Interviewer: The target is the ribonuclease VapC39 from Mycobacterium tuberculosis: MTALLDVNVLIALGWPNHVHHAAAQRWFTQFSSNGWATTPITEAGYVRISSNRSVMQVSTTPAIAIAQLAAMTSLAGHTFWPDDVPLIVGSAGDRDAVSNHRRVTDCHLIALAARYGGRLVTFDAALADSASAGLVEVL

The starting binder is an antibody Fv, numbered sequentially along each chain: VH: QVQLVQSGAEVKKPGASVKVSCKASGYTLTSYYMHWVRQAPGQGLEWMGRIVVFRGNPKYAPRLQDRVTMTRDTSTSTVYMELSSLRSEDTAVYYCARPGEGHIMYWGQGTTVTVSS VL: DVVMTQSPLSLPVTLGQPASISCKSSQSVVSDKGNNELNWFQQRPGQSPRRLIYEGSSRVSGVPDRFSGSGSGTDFTLKISRVEAEDVGVYYCMQVVGDGRTFGQGTRLEIK

Predicted structure:
Amino acid sequence: MTALLDVNVLIALGWPNHVHHAAAQRWFTQFSSNGWATTPITEAGYVRISSNRSVMQVSTTPAIAIAQLAAMTSLAGHTFWPDDVPLIVGSAGDRDAVSNHRRVTDCHLIALAARYGGRLVTFDAALADSASAGLVEVL
Amino acid sequence: QVQLVQSGAEVKKPGASVKVSCKASGYTLTSYYMHWVRQAPGQGLEWMGRIVVFRGNPKYAPRLQDRVTMTRDTSTSTVYMELSSLRSEDTAVYYCARPGEGHIMYWGQGTTVTVSS
Amino acid sequence: DVVMTQSPLSLPVTLGQPASISCKSSQSVVSDKGNNELNWFQQRPGQSPRRLIYEGSSRVSGVPDRFSGSGSGTDFTLKISRVEAEDVGVYYCMQVVGDGRTFGQGTRLEIK
């Protein structure tokens, strides 16, 4: 089952000094051969966060972050998923699950995972408290 | 209808172990996480850990990680919490709980574990 | 461990009057995604707990609108605008950031 990696997992993988780097690497070593995915939203998120000095406390440029991401996606098992599930045609249950503006992307990534028969993989501990657990793996 | 039915009350001596069961019905067990929470008499709530039921991987509260084991049996739709090296302060009601739609939580009825010499 | 400290621990309130409960965390409960991962639970006498508020201020479906949550970072408040008899019970905050979850000590709300 292919794993759509949330931005926070991509960041943890891409940055050796990240607090979750070791956990992300263990997961990747163990399960990435079953398939892993990125989508435009997670790729843009990786680049934006990786190049944000206030967040990372070590700056990198967007160009460097793109090159890092390109190297990551060249590893075995990677698939790119187009962003082809519109929010406006999702189910009523999907819309009811959106709790605030910061959860819009989570709901969308879960819908993409459902569309492609996969699972969202994330460090967001609060998603273990939601009804979407069958589509979400919290590390 | 979602139901979580826990095993019955237990009386244990210090140093023993207890294994509490939580049988789920009305849904597919592997589609949801299961949490364990305990409450000592007259005290507040303490989160003990949770299990990713489809994979079987637990995550435990750091205070308890050396003594707690969470497992599941998908063929019987049951999750288990085992606490070893029991002490008198482990006397509590133990609950299983699962998240639901709209951030609702479904709780088992609770299992009283009494540890006394 | 993230320590959650509630105040007051005991809260006698006159029926129909407002109530306010404070919850402070020993460190920020803001997730990587910018969400305040703070929940409020109510436990009525003899019952299992129920969630009232998630993400600091979002009300669970079916919870009356007299309950509201506010705050960010380390400081959070649960308010009941007009206390009713069925609001008697113990209220807990709980954080969900990092590897575990911790509850506050609880605030016992009573009608005086």
């Amino acid at each position: 089952m292919t794993a759509l990696l949330d931005v926070n997992v991509l960041i943890a993988l891409g940055w050796p000094n990240h607090v979750h780097h070791a956990a992300a690497q263990r997961w990747f070593t163990q399960f990435s051969s079953n398939g892993w995915a990125t989508t435009p939203i997670t790729e843009a998120g990786y680049v934006r966060i990786s190049s944000n000095r206030s967040v990372m406390q070590v700056s990198t440029t967007p160009a460097i972050a793109i090159a890092q991401l390109a190297a990551m996606t060249s590893l075995a098992g990677h698939t790119f998923w187009p962003d082809d599930v519109p929010l406006i045609v999702g189910s009523a249950g999907d819309r009811d699950a959106v709790s605030n503006h910061r959860r819009v992307t989570d709901c969308h990534l879960i819908a993409l995972a459902a569309r492609y028969g996969g699972r969202l993989v994330t460090f967001d501990a609060a998603l273990a408290d939601s009804a979407s657990a069958g589509l979400v793996e919290v590390l | 209808q979602v139901q979580l039915v826990q095993s019955g009350a237990e009386v244990k001596k210090p140093g023993a172990s207890v294994k509490v069961s939580c049988k789920a019905s009305g849904y597919t067990l592997t589609s949801y996480y299961m949490h364990w929470v305990r409450q000592a008499p007259g005290q507040g709530l303490e989160w003990m850990g949770r299990i990713v039921v489809f994979r079987g991987n637990p995550k435990y509260a750091p205070r308890l990680q050396d003594r707690v084991t969470m497992t599941r049996d998908t063929s019987t739709s049951t999750v288990y919490m085992e606490l070893s090296s029991l002490r008198s302060e482990d006397t509590a009601v133990y609950y299983c709980a699962r998240p639901g739609e709209g951030h609702i939580m479904y709780w088992g009825q609770g299992t009283t574990v009494t540890v006394s010499s | 461990d993230v320590v959650m400290t509630q105040s007051p621990l005991s809260l006698p309130v006159t029926l129909g009057q407002p109530a306010s409960i404070s919850c402070k965390s020993s460190q920020s409960v803001v997730s990587d995604k910018g969400n305040n991962e703070l929940n409020w639970f109510q436990q009525r006498p003899g019952q299992s707990p129920r969630r009232l508020i998630y993400e600091g201020s979002s009300r669970v479906s079916g919870v009356p609108d007299r309950f509201s949550g506010s705050g960010s970072g380390t400081d959070f408040t649960l308010k009941i605008s007009r206390v009713e008899a069925e609001d008697v019970g113990v209220y807990y905050c709980m954080q969900v950031v990092g590897d575990g979850r911790t509850f506050g000590q609880g605030t016992r709300l009573e009608i005086k």

Where do they meet?

Designer: The heavy chain covers the target's C-terminal stretch, from Ala128 to Leu139. The light chain faces an acidic cluster on the target (Asp6, Asp106 and Asp124) and the nearby Arg102 and Arg103. Both chains reach target Asp129. All structures and binding effects here are computed, and would need experiments to confirm them.

Interviewer: The first round combines heavy-chain Y33E with light-chain G34L and Y54E. What do the original residues do?

Designer: Heavy-chain Tyr33 lies against target Ala128, Ala133 and Val138 and hydrogen-bonds to the backbone of Val136 and Val138. Light-chain Gly34 makes a backbone hydrogen bond to target Arg102, and light-chain Tyr54 touches target Ser99. The set is predicted to weaken binding greatly. No reliable pose emerges; losing the heavy-chain ring is a plausible cause, though not isolated.

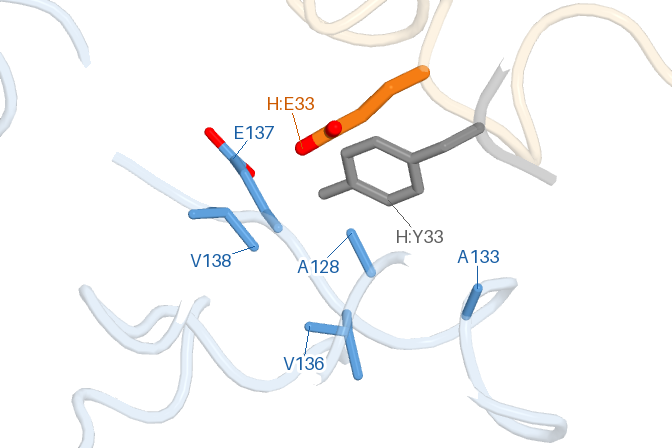
Heavy-chain Y33E near target Ala128, Ala133 and Val138, with the old side chain gray, the new one orange and target residues blue. In every panel, a dashed line is a polar contact in that particular model; the text counts only contacts that most of the models share.

Interviewer: So the start remains the current lead. What about light-chain K33D?

Designer: This CDR-L1 lysine forms salt bridges with target Asp6, Asp106 and Asp124. The substitution is expected to reduce affinity. Aspartate loses those bridges and puts a negative charge beside Asp106 and Asp124, which probably repel it.

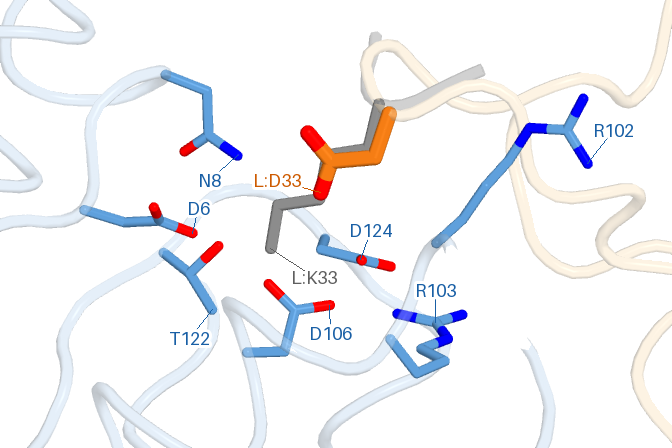
Light-chain K33D with target Asp6, Asp106 and Asp124.

Interviewer: And light-chain N35D, in the same loop?

Designer: The asparagine rests against target Arg102. This variant is expected to be a weaker binder, even though aspartate adds salt bridges to target Arg102 and Arg103 and a hydrogen bond to Asn100. Light-chain Lys33 loses its packing against target Asp124, but the contacts do not really explain the result.

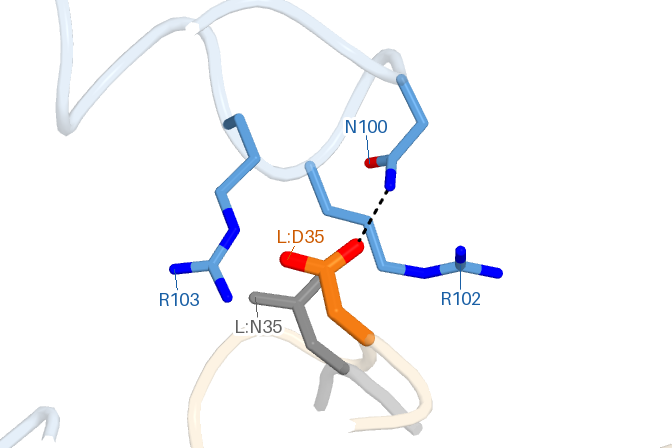
Light-chain N35D with target Asn100, Arg102 and Arg103.

Interviewer: How do heavy-chain S31Y, Y33W and E101D fare together?

Designer: Heavy-chain Ser31 hydrogen-bonds to target Gly134, backbone to backbone. The tyrosine holds the C-terminal stretch, and the glutamate touches target Ala131. A large loss of affinity is predicted, with no dependable pose. Tryptophan is bulkier than tyrosine and lacks its hydroxyl, so it may fit poorly, but either other substitution could contribute.

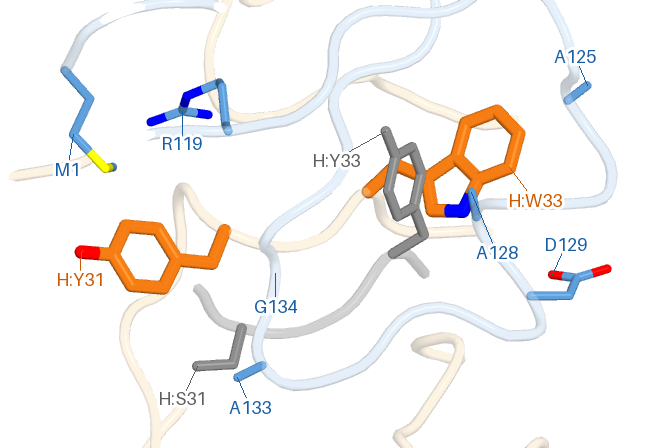
Heavy-chain Y33W and S31Y with target Ala128, Ala133 and Gly134.

Interviewer: What does heavy-chain F54L do?

Designer: This CDR-H2 phenylalanine leans on target Arg119 and Glu137. Replacing it is predicted to weaken binding. Leucine only grazes target Ala133, and heavy-chain His35 loses its hydrogen bond to target Asp129. The broad ring probably covers surface that leucine cannot.

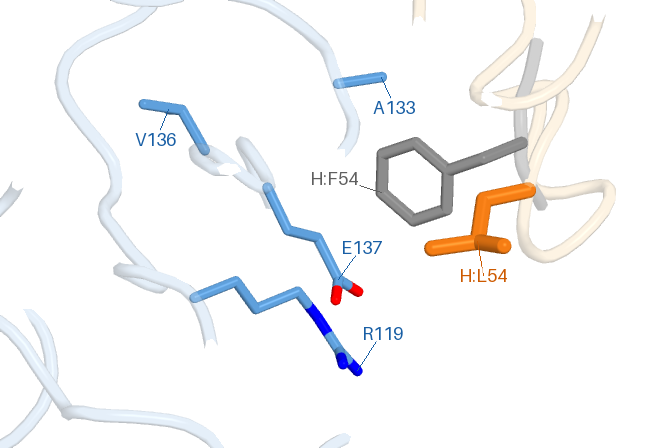
Heavy-chain F54L with target Arg119, Ala133 and Glu137.

Interviewer: What about light-chain K33R, at the lysine that bridges the acidic cluster?

Designer: Affinity is expected to stay about the same, so the lysine is kept. Arginine bridges target Asp6 and Asp106 but not Asp124, while light-chain Arg51 gains a salt bridge to target Asp129. Positive charge seems to matter more here than exact shape.

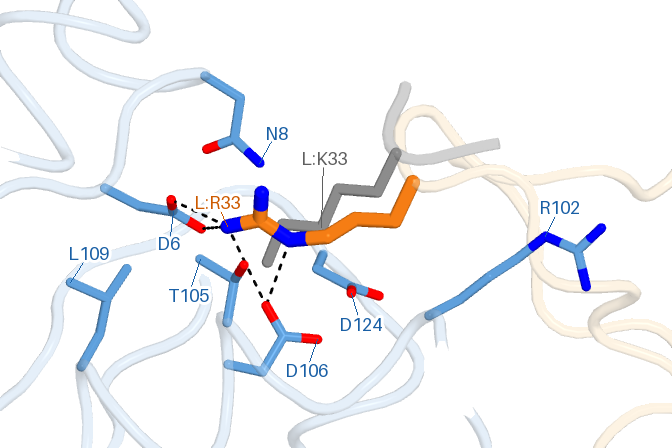
Light-chain K33R with target Asp6, Asp106 and Asp124.

Interviewer: And light-chain G98N, in CDR-L3?

Designer: The glycine just brushes target Ala125. Predicted binding is essentially unchanged, and the current lead stands. Asparagine finds no lasting contact, suggesting that this position contributes little.

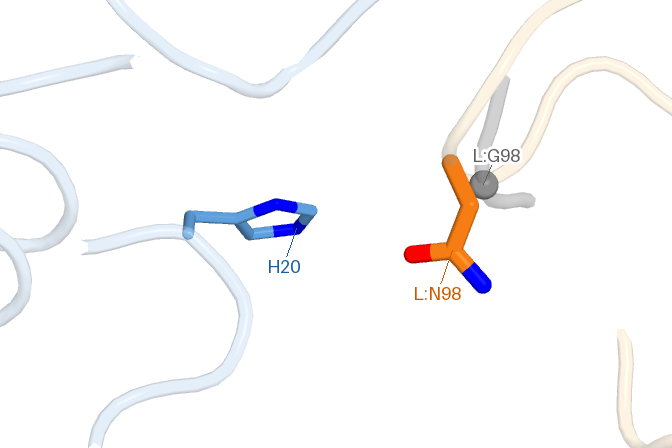
Light-chain G98N with target His20.

Interviewer: Suppose heavy-chain S31H joins light-chain K33Q and V96L?

Designer: The serine bonds to the backbone of target Gly134, the lysine bridges the acidic cluster, and the valine sits against target Ala125 and Ala126. The combination is expected to reduce affinity. Histidine keeps the backbone bond, leucine shifts to target Ala126 and Asp129, and heavy-chain His35 loses its bond to that aspartate. Glutamine touches target Asp124 without salt bridges. The missing charge is a likely contributor, though the effects cannot be separated.

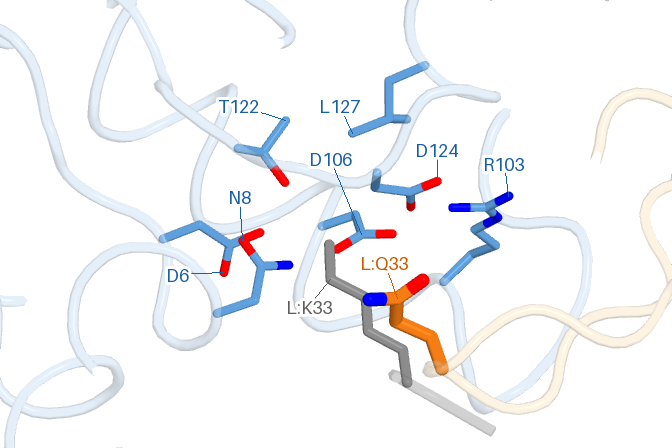
Light-chain K33Q with target Asp6, Asp106 and Asp124.

Interviewer: What happens with light-chain D99N?

Designer: This CDR-L3 aspartate has no stable contact with the target. The substitution is predicted to strengthen binding, and the variant becomes the current lead. Asparagine makes no stable contact either, but light-chain Arg51 gains a salt bridge to target Asp129. Removing a negative charge may ease the approach to an acidic surface. The same bridge appears with K33R without a net gain, so it may not be the whole explanation.

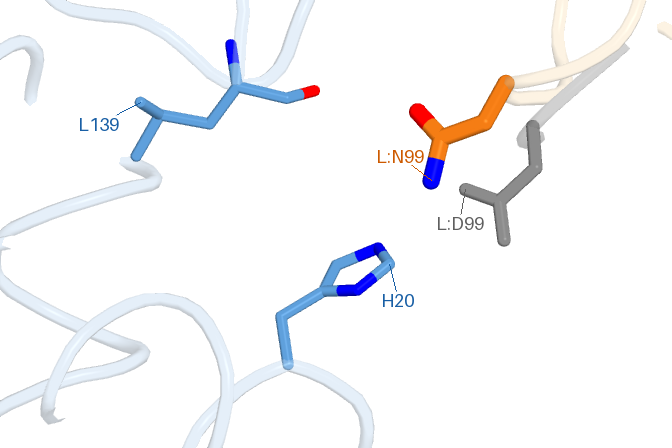
Light-chain D99N with target His20 and Leu139.

Interviewer: On that background, what about heavy-chain V52D with light-chain N35V and G98Q?

Designer: Of the old residues, only the asparagine has a steady contact, with target Arg102. This design is expected to be a stronger binder, and all three substitutions carry forward. The new valine lies against target Arg102 and Arg103, perhaps suiting their hydrocarbon stems. The aspartate skims target Ala133, Val136 and Glu137, while glutamine stays unengaged. Heavy-chain Ser31 also moves its backbone bond from target Gly134 to Ala133. No single substitution can take the credit.

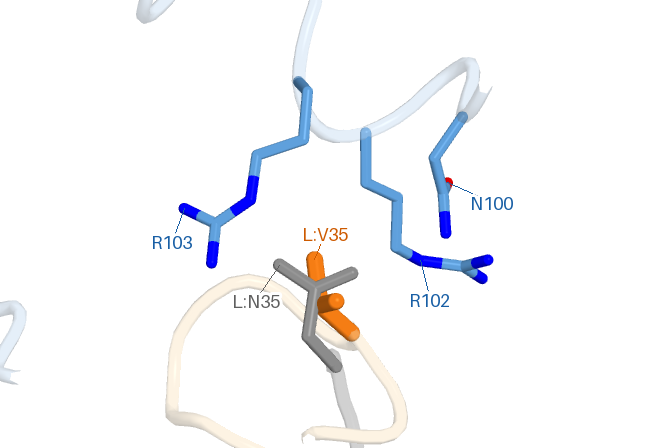
Light-chain N35V with target Asn100, Arg102 and Arg103.

Interviewer: How does light-chain E55T compare with that current lead?

Designer: This CDR-L2 glutamate hydrogen-bonds to target Asn100 and forms a salt bridge with Arg103. The substitution is expected to enhance affinity and joins the current lead. Threonine gives up the bridge but keeps the hydrogen bond and nestles against Asn100. A compact neutral side chain may cost less to remove from water, and light-chain Glu37 still pairs with target Arg103.

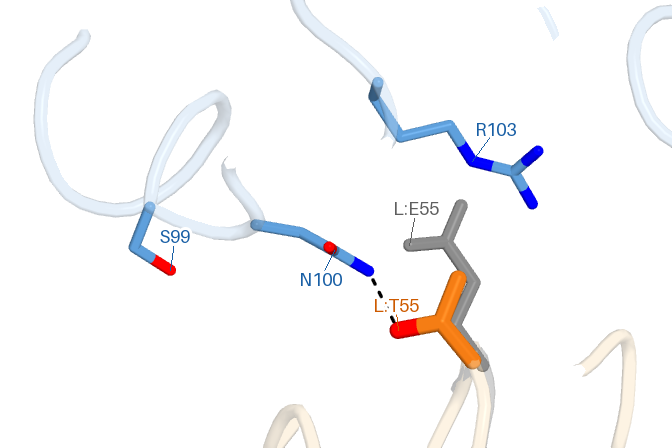
Light-chain E55T with target Ser99, Asn100 and Arg103.

Interviewer: The next round has heavy-chain D52N and R55G with light-chain R101S. What do they replace?

Designer: The aspartate lightly touches target Val136 and Glu137. Heavy-chain Arg55 pairs with target Glu137 and hydrogen-bonds to the backbone of Ala133, Gly134 and Val136. Light-chain Arg101 pairs with target Asp129 and bonds to the backbone of Ala125. The variant is expected to be a far weaker binder. Asparagine keeps the faint contacts, but neither glycine nor serine engages the target, so losing one or both arginines is the likely cause.

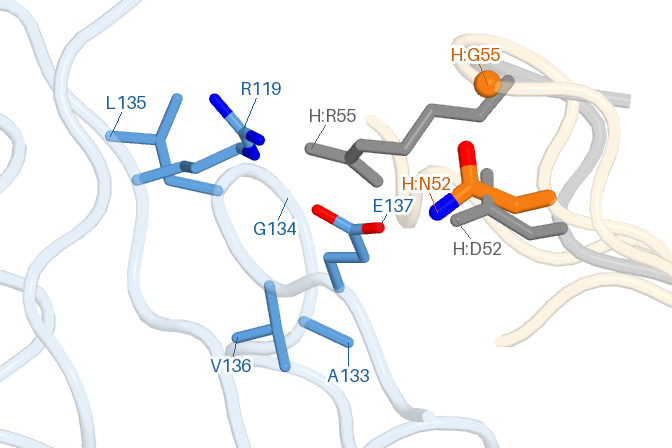
Heavy-chain R55G and D52N with target Ala133, Gly134, Val136 and Glu137.

Interviewer: And heavy-chain D52Y and F54S with light-chain V35W?

Designer: In the current lead, the aspartate grazes target Val136 and Glu137, the phenylalanine covers Ala133 and Gly134, and the valine meets Arg102. These substitutions are predicted to weaken binding sharply. Tyrosine hydrogen-bonds to target Arg119, and tryptophan spreads across Arg102, Arg103 and Asp106, but serine scarcely reaches the target. Heavy-chain Ser31 and Arg55 both lose their bonds to target Ala133. The missing ring or the added bulk may unsettle the fit.

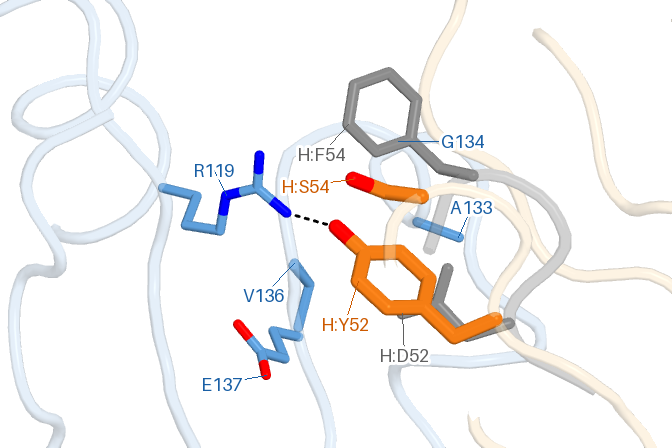
Heavy-chain D52Y and F54S with target Arg119, Ala133 and Glu137.

Interviewer: What about light-chain K33E?

Designer: The lysine still bridges target Asp6, Asp106 and Asp124. Glutamate is expected to reduce affinity. It makes no persistent contact, consistent with this cluster preferring a positive partner.

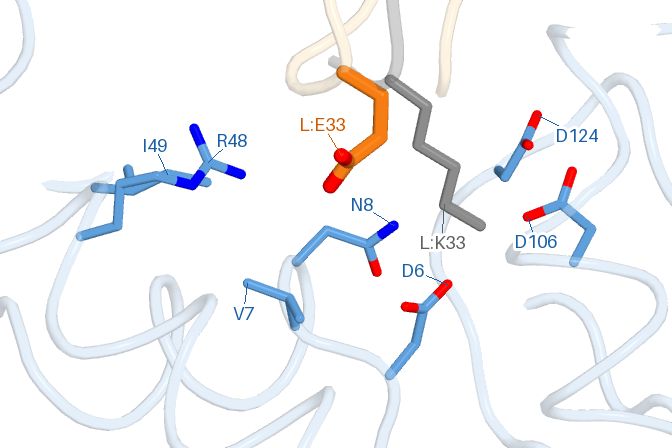
Light-chain K33E with target Asp6, Asp106 and Asp124.

Interviewer: How about heavy-chain Y33I and F54L with light-chain R101W?

Designer: The tyrosine engages target Ala128, Ala133, Val136 and Val138, the phenylalanine Ala133 and Gly134, and the arginine Ala125 and Asp129. The set is predicted to weaken binding and is not kept. Isoleucine retains only target Ala128, and leucine only Ala133. Tryptophan hydrogen-bonds to target Asp129 but cannot form a salt bridge. Any of these losses could contribute.

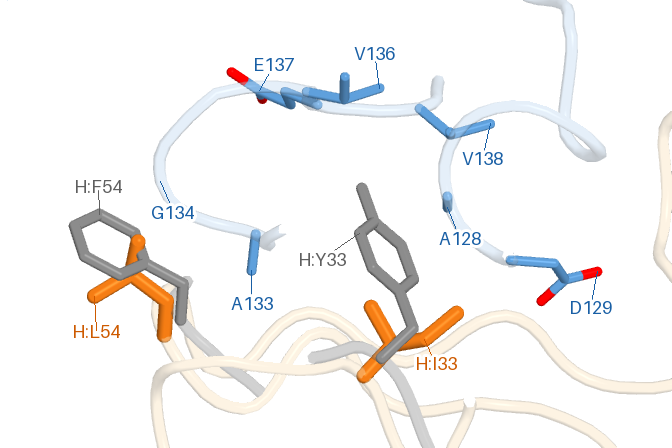
Heavy-chain Y33I and F54L with target Ala128, Ala133, Gly134 and Val138.

Interviewer: Which design comes out best overall?

Designer: The one carrying heavy-chain V52D and light-chain N35V, E55T, G98Q and D99N. It is expected to be a far stronger binder than the start, and its interface is modelled with confidence: VH: QVQLVQSGAEVKKPGASVKVSCKASGYTLTSYYMHWVRQAPGQGLEWMGRIDVFRGNPKYAPRLQDRVTMTRDTSTSTVYMELSSLRSEDTAVYYCARPGEGHIMYWGQGTTVTVSS VL: DVVMTQSPLSLPVTLGQPASISCKSSQSVVSDKGVNELNWFQQRPGQSPRRLIYTGSSRVSGVPDRFSGSGSGTDFTLKISRVEAEDVGVYYCMQVVQNGRTFGQGTRLEIK

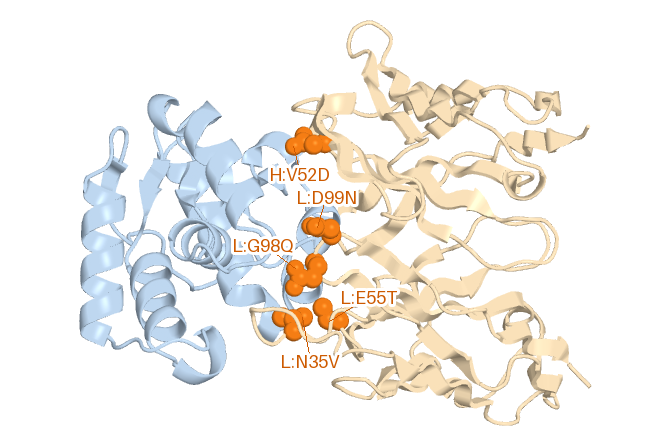
The final complex, with the target pale blue, the binder pale orange and side chains that differ from the start as orange spheres.

Interviewer: What does this target want from a binder?

Designer: The predictions favor positive side chains facing its acids: lysine or arginine at light-chain 33 for the cluster around target Asp106, light-chain Arg51 and Arg101 for target Asp129, and heavy-chain Arg55 for target Glu137 and the neighboring backbone. Along the C-terminal stretch they favor heavy-chain Tyr33, which combines packing with hydrogen bonds, and the ring of heavy-chain Phe54. Light-chain Arg51 is never varied, and the tyrosine and the other two arginines change only in combinations, so their roles are less certain.

Elsewhere they favor neutral residues: threonine at light-chain 55, asparagine at light-chain 99 and, more tentatively, valine at light-chain 35. They argue against acids at light-chain 33 or 35, against stripping away the rings or arginines, and against assuming that an extra salt bridge or a larger side chain will help.